A minibinder for an acyl-homoserine-lactone synthase

The binder covered a largely hydrophobic helix, a neighboring strand and several arginine-bearing loops on an acyl-homoserine-lactone synthase from Hyphomicrobiales. Every structure and every effect on binding described here came from computation rather than experiment.

Target sequence: MIHIVTPANETMYRDEMEQAWRLRHDIFVTEKGWTDLAKPDRREIDQFDTPHAIHFLAIEESRVIGYSRLLPTTRPHLLSDIMPQLCEGELPRGSDCWEWTRQAVARSHRARGKAVNPVSLALLTGIVEWGMHHGVNRLVLQMPTLYLLHVVQLHFRARPLGLPHAISGEDIIAATAEFDERTLARLRNVSGNPDSVLAPASYAYLAA

Starting binder, 79 residues: MTLEEIAEEIEEMAEEYGEKSPDLKDELEELKEQVEDSYEDYKDSPLEEGIYKVWKKVFDTLIDMYENPDEDFDFDLDF

Backbone model:
Amino acid sequence: MIHIVTPANETMYRDEMEQAWRLRHDIFVTEKGWTDLAKPDRREIDQFDTPHAIHFLAIEESRVIGYSRLLPTTRPHLLSDIMPQLCEGELPRGSDCWEWTRQAVARSHRARGKAVNPVSLALLTGIVEWGMHHGVNRLVLQMPTLYLLHVVQLHFRARPLGLPHAISGEDIIAATAEFDERTLARLRNVSGNPDSVLAPASYAYLAA
Amino acid sequence: MTLEEIAEEIEEMAEEYGEKSPDLKDELEELKEQVEDSYEDYKDSPLEEGIYKVWKKVFDTLIDMYENPDEDFDFDLDF
Repeated sequence: MIHIVTPANETMYRDEMEQAWRLRHDIFVTEKGWTDLAKPDRREIDQFDTPHAIHFLAIEESRVIGYSRLLPTTRPHLLSDIMPQLCEGELPRGSDCWEWTRQAVARSHRARGKAVNPVSLALLTGIVEWGMHHGVNRLVLQMPTLYLLHVVQLHFRARPLGLPHAISGEDIIAATAEFDERTLARLRNVSGNPDSVLAPASYAYLAA
Repeated sequence: MTLEEIAEEIEEMAEEYGEKSPDLKDELEELKEQVEDSYEDYKDSPLEEGIYKVWKKVFDTLIDMYENPDEDFDFDLDF
């Protein structure tokens, strides 16, 4: 199940958020080699982890096995403050547009020889479900340029924001990805799960 | 074709692929000619040529996936 964590419910998820910070460190610092993010306490927390961030946790038997973060485009975020060179012209901003960042899956749950990682797919499905209930229909993201194919195959309407750039040895592009009910239907079809991936307790808190 | 039209057609073809349309191969071959014919419009603008090449790579990969449906396709969203 996918759990959504905000200031409104964070006290219910203190242990899971500790696991999430460590998962981010394991993935982005230890595995991907983003050593500028390294911390002595092995928790990857950056300047954008404010009360305005929304955390999506994939939880299995009390273990956080996947993570994503959404940042509001109306406030400082990665594209605006860290990688503005990826955007030609005006940055996308609006209450209907959020930046998708820090997508991570625990090594124990990575698919091999499959078209889609089930944990990654569930996290993205949860983001789309959340967005459709909150008047959000567009994501901003930075990704390896070839991942644009994946975004398109999941029935997003994708638009590059600029040219690819070499960042930490990877060819990275910024794009918007607009979603609607066709996107959600595609995600559910690819996963084989017709039901919501959002934990009922998390959904009730956000809907209120 | 404009860059917007190229993006829209690629997205429509990807939707048909995801829905396993039986006519997809013929549609991709027709679109391939139109996309390739459009290169001359963009080759002299670094920005437009760059965006064209991004979409061309996506398009060529989509055609390859249609032609080789039994190959492994790793879809890793970790970034």

Initially, binder helix 3 lay across target Leu146, Leu148, Leu149 and Val152, while helix 1 offered glutamates to target Arg159 and Arg182. The binder's C-terminal tail ended with Phe79 among target Trp100, Leu141, Met143, Pro144 and Tyr147. Each step added mutations to the incumbent, the best design up to that point.

1. A7Y + D76I changed binder Ala7, which grazed target Arg159 from helix 1, and tail residue Asp76, whose backbone hydrogen-bonded to target Tyr147. Predicted affinity fell sharply. The variant could not be placed reliably on the target, so its contacts offered no explanation, and neither mutation could be singled out.

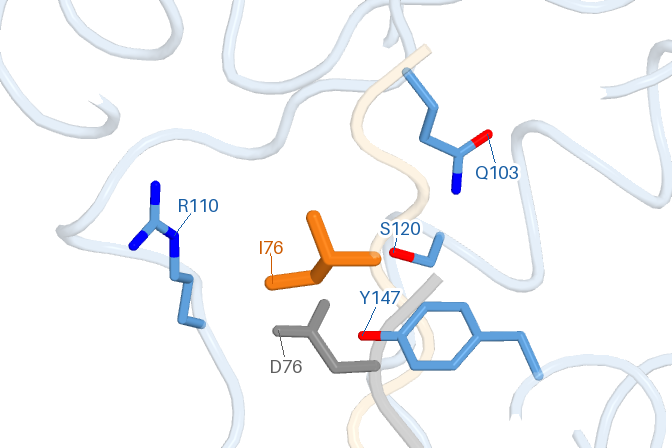
D76I near target Arg110, Ser120 and Tyr147, with the old side chain gray, the new one orange and target residues blue. Each close-up shows one of several predicted models, with close polar atoms joined by dashes; the discussion ignores those that don't recur across predictions.

2. E11N + A14G + L47K altered helices 1 and 3. Binder Glu11 had paired with target Arg159 and touched Val152, Arg157 and the Ala158 backbone; Ala14 had met Val152, and Leu47 had met Glu88 and Leu163. The combination was predicted to be severely damaging. Asn11 kept the backbone hydrogen bond but lost the salt bridge, Gly14 made only faint contacts, and Lys47 left Leu163. Binder Trp55 also lost target Leu148 and Val152, suggesting a general loosening, perhaps aided by glycine's tendency to destabilize helices.

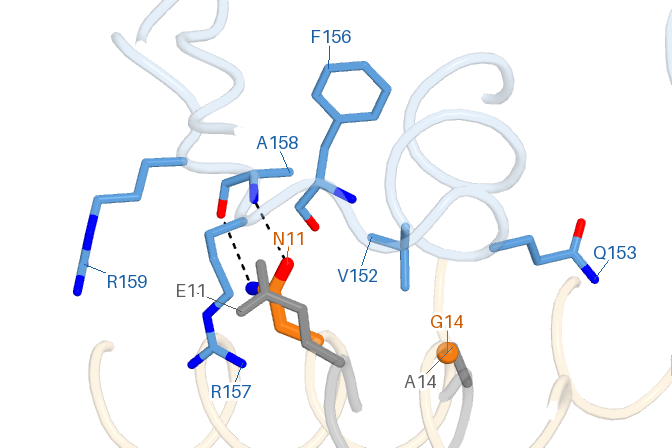
E11N and A14G beside target Val152, Arg157, Ala158 and Arg159.

3. E4T + V58E + F79H replaced binder Glu4, a salt-bridge partner of target Arg159; Val58, which rested on target Leu148 and Leu149; and the enclosed terminal Phe79. Predicted binding was far weaker. No dependable binding mode emerged. A carboxylate against leucines and a polar imidazole in a hydrophobic pocket were both plausible liabilities, although neither was tested alone.

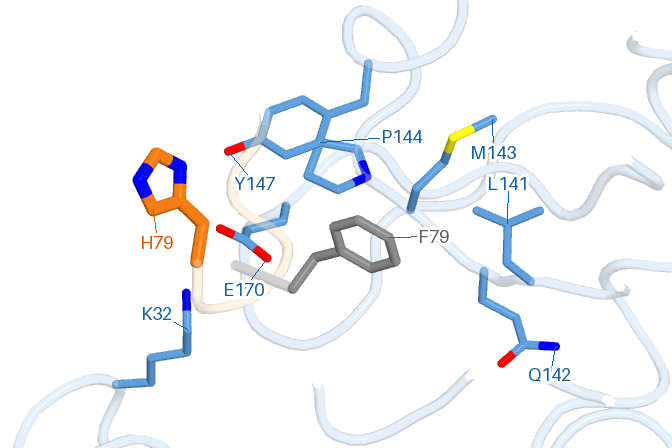
F79H, overlaid on the incumbent's pose, among target Leu141, Met143, Pro144 and Tyr147.

4. I10Y + K57I + L77Q involved binder Ile10, at the fringe of target Val152; Lys57, against target Leu146; and Leu77, against target Ser120. The variant underperformed badly in silico. Tyr10 reached Val152, and Gln77 hydrogen-bonded to the backbone of target Ala115 and Asn117 while touching Tyr147 and His150. Ile57, however, hardly met Leu146, and helix 3 lost contacts with target Thr145, Leu148 and Leu149. The new polar bonds may have been poor compensation for that packing.

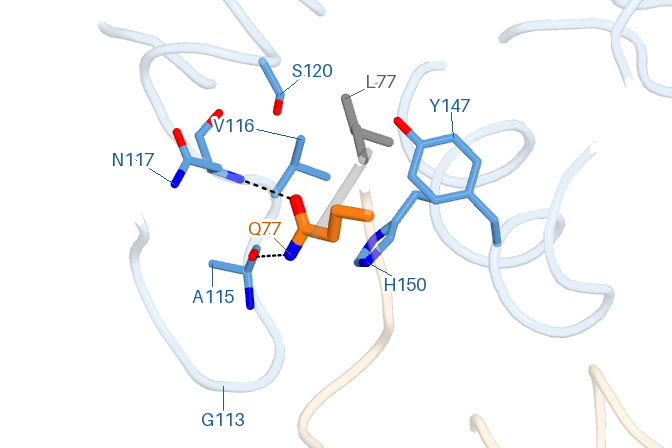
L77Q with target Ala115, Asn117, Tyr147 and His150.

5. E4D + I51E shortened binder Glu4, paired with target Arg159, and put a charge at Ile51, which skimmed target Leu163 from helix 3. The pair was predicted to diminish binding greatly. Both new acids formed salt bridges with Arg159, while binder Glu11 lost that arginine and its bond to the Ala158 backbone, and took Glu15's place at target Arg182. Competition for one arginine may have disrupted the existing network.

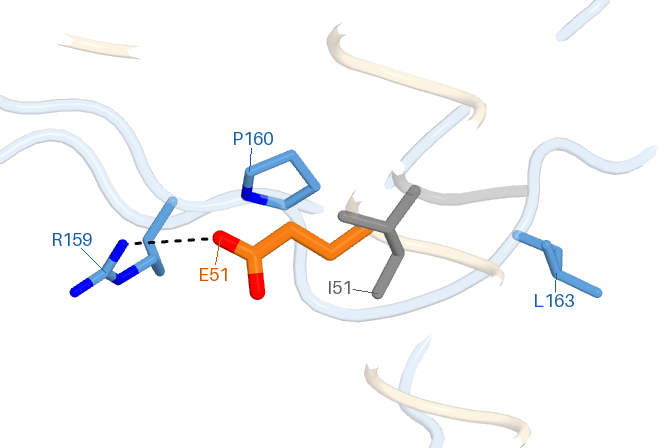
I51E near target Arg159, Pro160 and Leu163.

6. E15S + Y17P + P46V changed binder Glu15, which touched target His155 and paired with Arg182, along with Tyr17 and Pro46, marginal neighbors of target Gln153 and Leu163, respectively. The set was predicted to be tolerated, with no gain to displace the incumbent. Ser15 retained His155, Pro17 had no lasting contact, and Val46 remained peripheral. The lost salt bridge was perhaps dispensable, or offset by a new one between binder Glu4 and target Arg157.

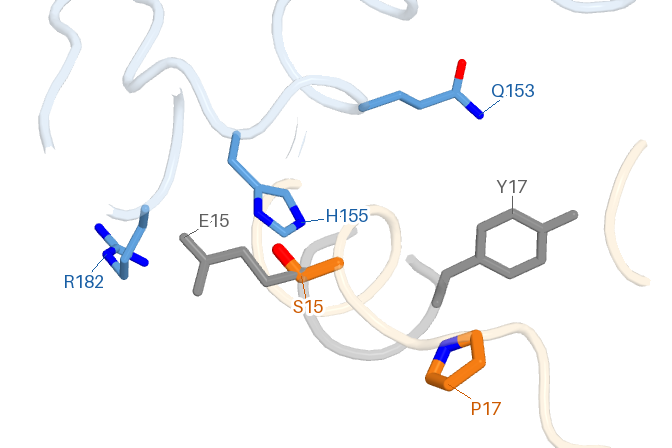
E15S and Y17P near target Gln153, His155 and Arg182.

7. A7G + F75Y trimmed the peripheral binder Ala7 and added a hydroxyl to Phe75, a tail residue that touched target Ala115, Val116, His150 and Leu154. Predicted affinity was essentially unchanged, and the incumbent stayed. Gly7 left the interface and Tyr75 kept only His150, but binder Leu77 gained target Tyr147 and Phe79 gained Gln103. The tail seemed able to trade one set of contacts for another.

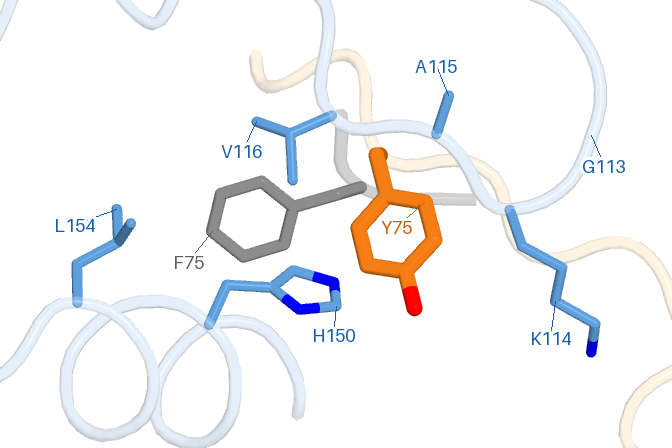
F75Y beside target Ala115, Val116, His150 and Leu154.

8. W55F + F73L reduced two binder aromatics: Trp55, which spanned target Leu148, Val152, Ala158 and Pro160, and Phe73, which leaned on target Gln153. Predicted binding was weaker. Leu73 still met Gln153, but Phe55 reached only Pro160, and binder Glu11 lost target Val152 and Ala158. In this pose, thinner coverage of that patch by both helices may have been the cost, rather than ring size alone.

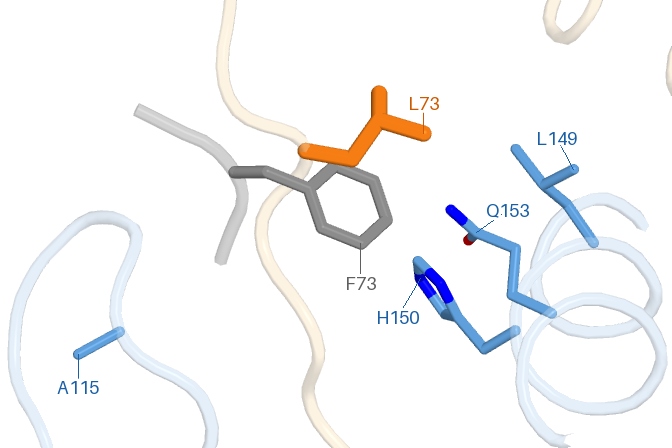
F73L with target Leu149, His150 and Gln153.

9. F59M + F73Y + L77F changed binder Phe59, a helix 3 residue without a lasting target contact, together with Phe73 at target Gln153 and Leu77 at target Ser120. The variant outperformed the incumbent in silico and replaced it. Met59 stayed off the interface, Tyr73 lay against target Lys114, and Phe77 settled among target Pro144, Leu146, Tyr147 and His150. The pose also shifted: helix 1 gave up contacts, while Glu27 and Glu30 of binder helix 2 engaged target Gln153 and Val152. A broad nonpolar ring plausibly suited the site better than leucine or glutamine, but the credit belonged to the three mutations jointly.

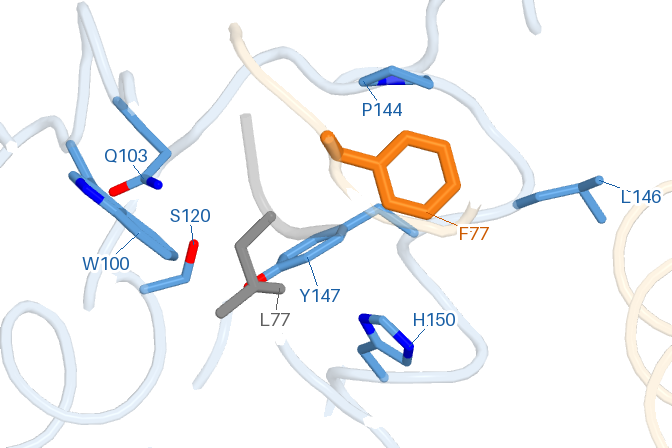
L77F among target Pro144, Leu146, Tyr147 and His150.

10. V54F + L62F + P69F placed phenylalanines at binder Val54, which touched target Thr145, Pro164 and Ile173; Leu62, which touched Leu149; and Pro69, whose backbone bonded to target Lys114. Predicted affinity dropped steeply. Phe54 and Phe62 reached additional target residues and Phe69 kept the backbone bond, yet helix 2 lost packing against Val152 and Gln153. The bulkier rings on helix 3 may have crowded the neighboring helix away.

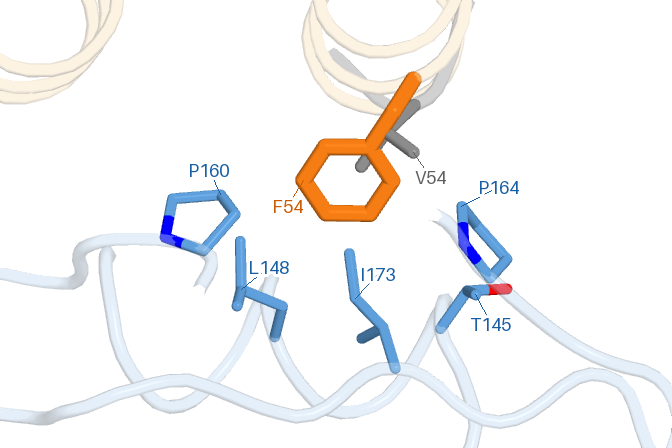
V54F near target Thr145, Leu148, Pro160 and Ile173.

11. E27D + L47K shortened binder Glu27, hydrogen-bonded to target Gln153, and revisited Leu47, beside target Glu88 and Leu163. Predicted binding was about equal, so neither mutation was retained. Asp27 lost Gln153, Lys47 kept only Glu88, and binder Glu30 lost its partners, but helix 1 regained target Arg159 and Val152, possibly in compensation. The result suggested that L47K alone did not account for step 2, although the background had since changed.

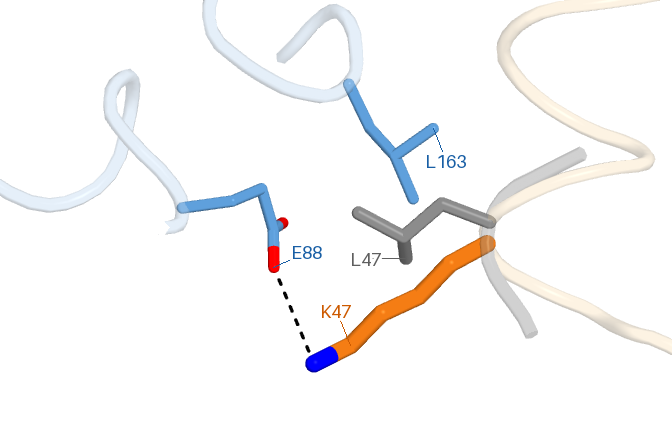
L47K beside target Glu88 and Leu163.

12. E33L + Q34N altered adjacent residues in binder helix 2. Glu33 had brushed target Arg157, while Gln34 had touched Val152 and Arg157 and hydrogen-bonded to the backbone of Phe156 and Ala158. The pair was predicted to boost binding and became the incumbent. Leu33 remained marginal, Asn34 kept only Val152 and the Ala158 bond, and binder Glu30 lost Val152. These contacts did not explain the gain.

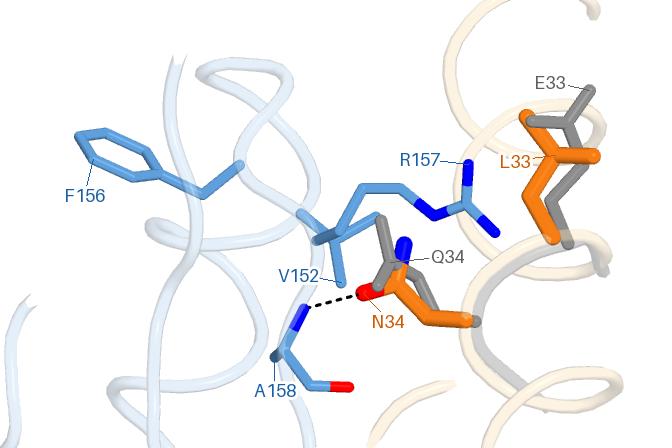
Q34N and E33L beside target Val152, Phe156, Arg157 and Ala158.

13. L31F + L47H + E71I changed binder Leu31 at target Val152, Leu47 at target Glu88 and Leu163, and Glu71, whose backbone bonded to target Lys114. The mutations were predicted to be neutral and were not adopted. Phe31 extended to target Leu149, and His47 added a hydrogen bond to Glu88. Ile71 lost the Lys114 bond, however, and binder Asp26 lost its bond to target His155, so gains and losses may have canceled.

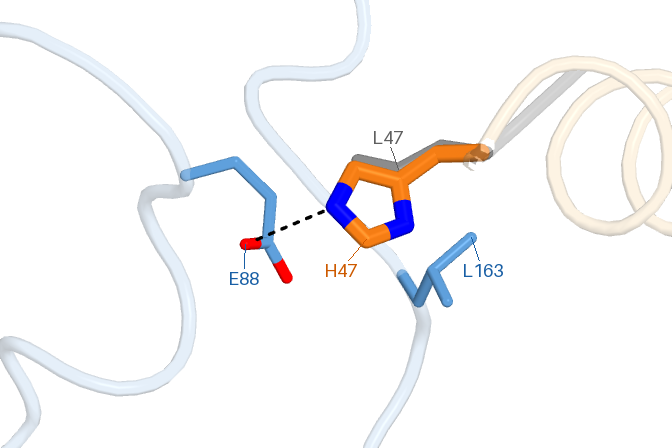
L47H with target Glu88 and Leu163.

14. D37W + W55Y replaced binder Asp37, salt-bridged to target Arg157 and Arg159, and Trp55, now against target Leu148, Val152 and Pro160. The variant matched the incumbent in silico without replacing it. Trp37 lay against Arg157, and Tyr55, like Phe55 earlier, touched only Pro160. Binder Glu30, Tyr42 and Thr61 gained packing on target Val152, Pro160 and Leu149, respectively. Unlike step 8, neighboring residues may have made up for the smaller ring.

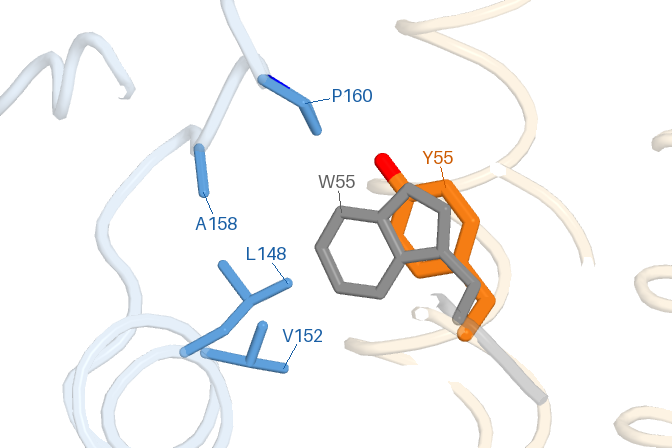
W55Y near target Leu148, Val152, Ala158 and Pro160.

15. V58T + Y73W added a hydroxyl at binder Val58, on target Leu148 and Leu149, and enlarged Tyr73, which touched target Lys114 and shared a backbone hydrogen bond with Gly113. Predicted affinity held level, and the incumbent stood. Thr58 kept only Leu149, while Trp73 preserved the backbone bond and binder Asp74 paired with target Arg112. Threonine, uncharged and shaped like valine, was presumably easier to accommodate than the glutamate of step 3.

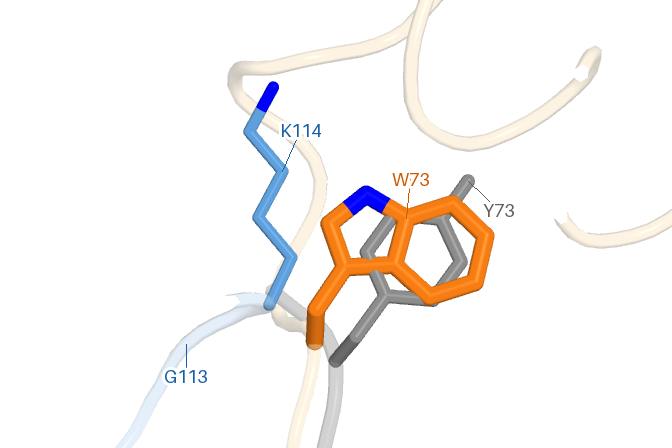
Y73W against target Gly113 and Lys114.

The best design was that of step 12, carrying E33L + Q34N + F59M + F73Y + L77F. Its modeled interface was confident, and its predicted binding was far stronger than at the start.

Final binder: MTLEEIAEEIEEMAEEYGEKSPDLKDELEELKLNVEDSYEDYKDSPLEEGIYKVWKKVMDTLIDMYENPDEDYDFDFDF

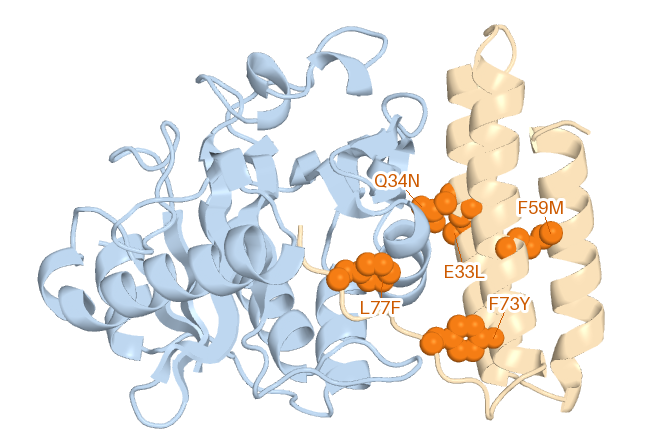
The final complex, with the target pale blue, the binder pale orange and side chains differing from the start as orange spheres.

The predictions favored a hydrophobic center with a polar rim, though mutations were only ever tested in groups. Binder Phe77 and Phe79 supplied aromatic rings around target Pro144 and Tyr147. Aliphatic Leu31, Val54, Val58 and Leu62, with Trp55, covered the patch around target Thr145, Leu148, Leu149 and Val152. At the rim, binder Asn34 bonded to the target Ala158 backbone, Tyr73 lay along target Gly113 and Lys114, and acids met target arginines: Glu27 with Arg186, Glu30 with Arg182, Asp37 and Asp41 with Arg159, and Asp76 and Asp78 with Arg110. Several rim contacts appeared exchangeable, and binder positions 47 and 73 accepted varied side chains.

The predictions disfavored combinations that put charge at binder positions 51 or 58, polar side chains at 77 or 79, or bulky rings at 54 and 62. Added contacts were no guarantee of stronger predicted binding, particularly when they came at the expense of existing ones along the target's hydrophobic helix and adjoining strand.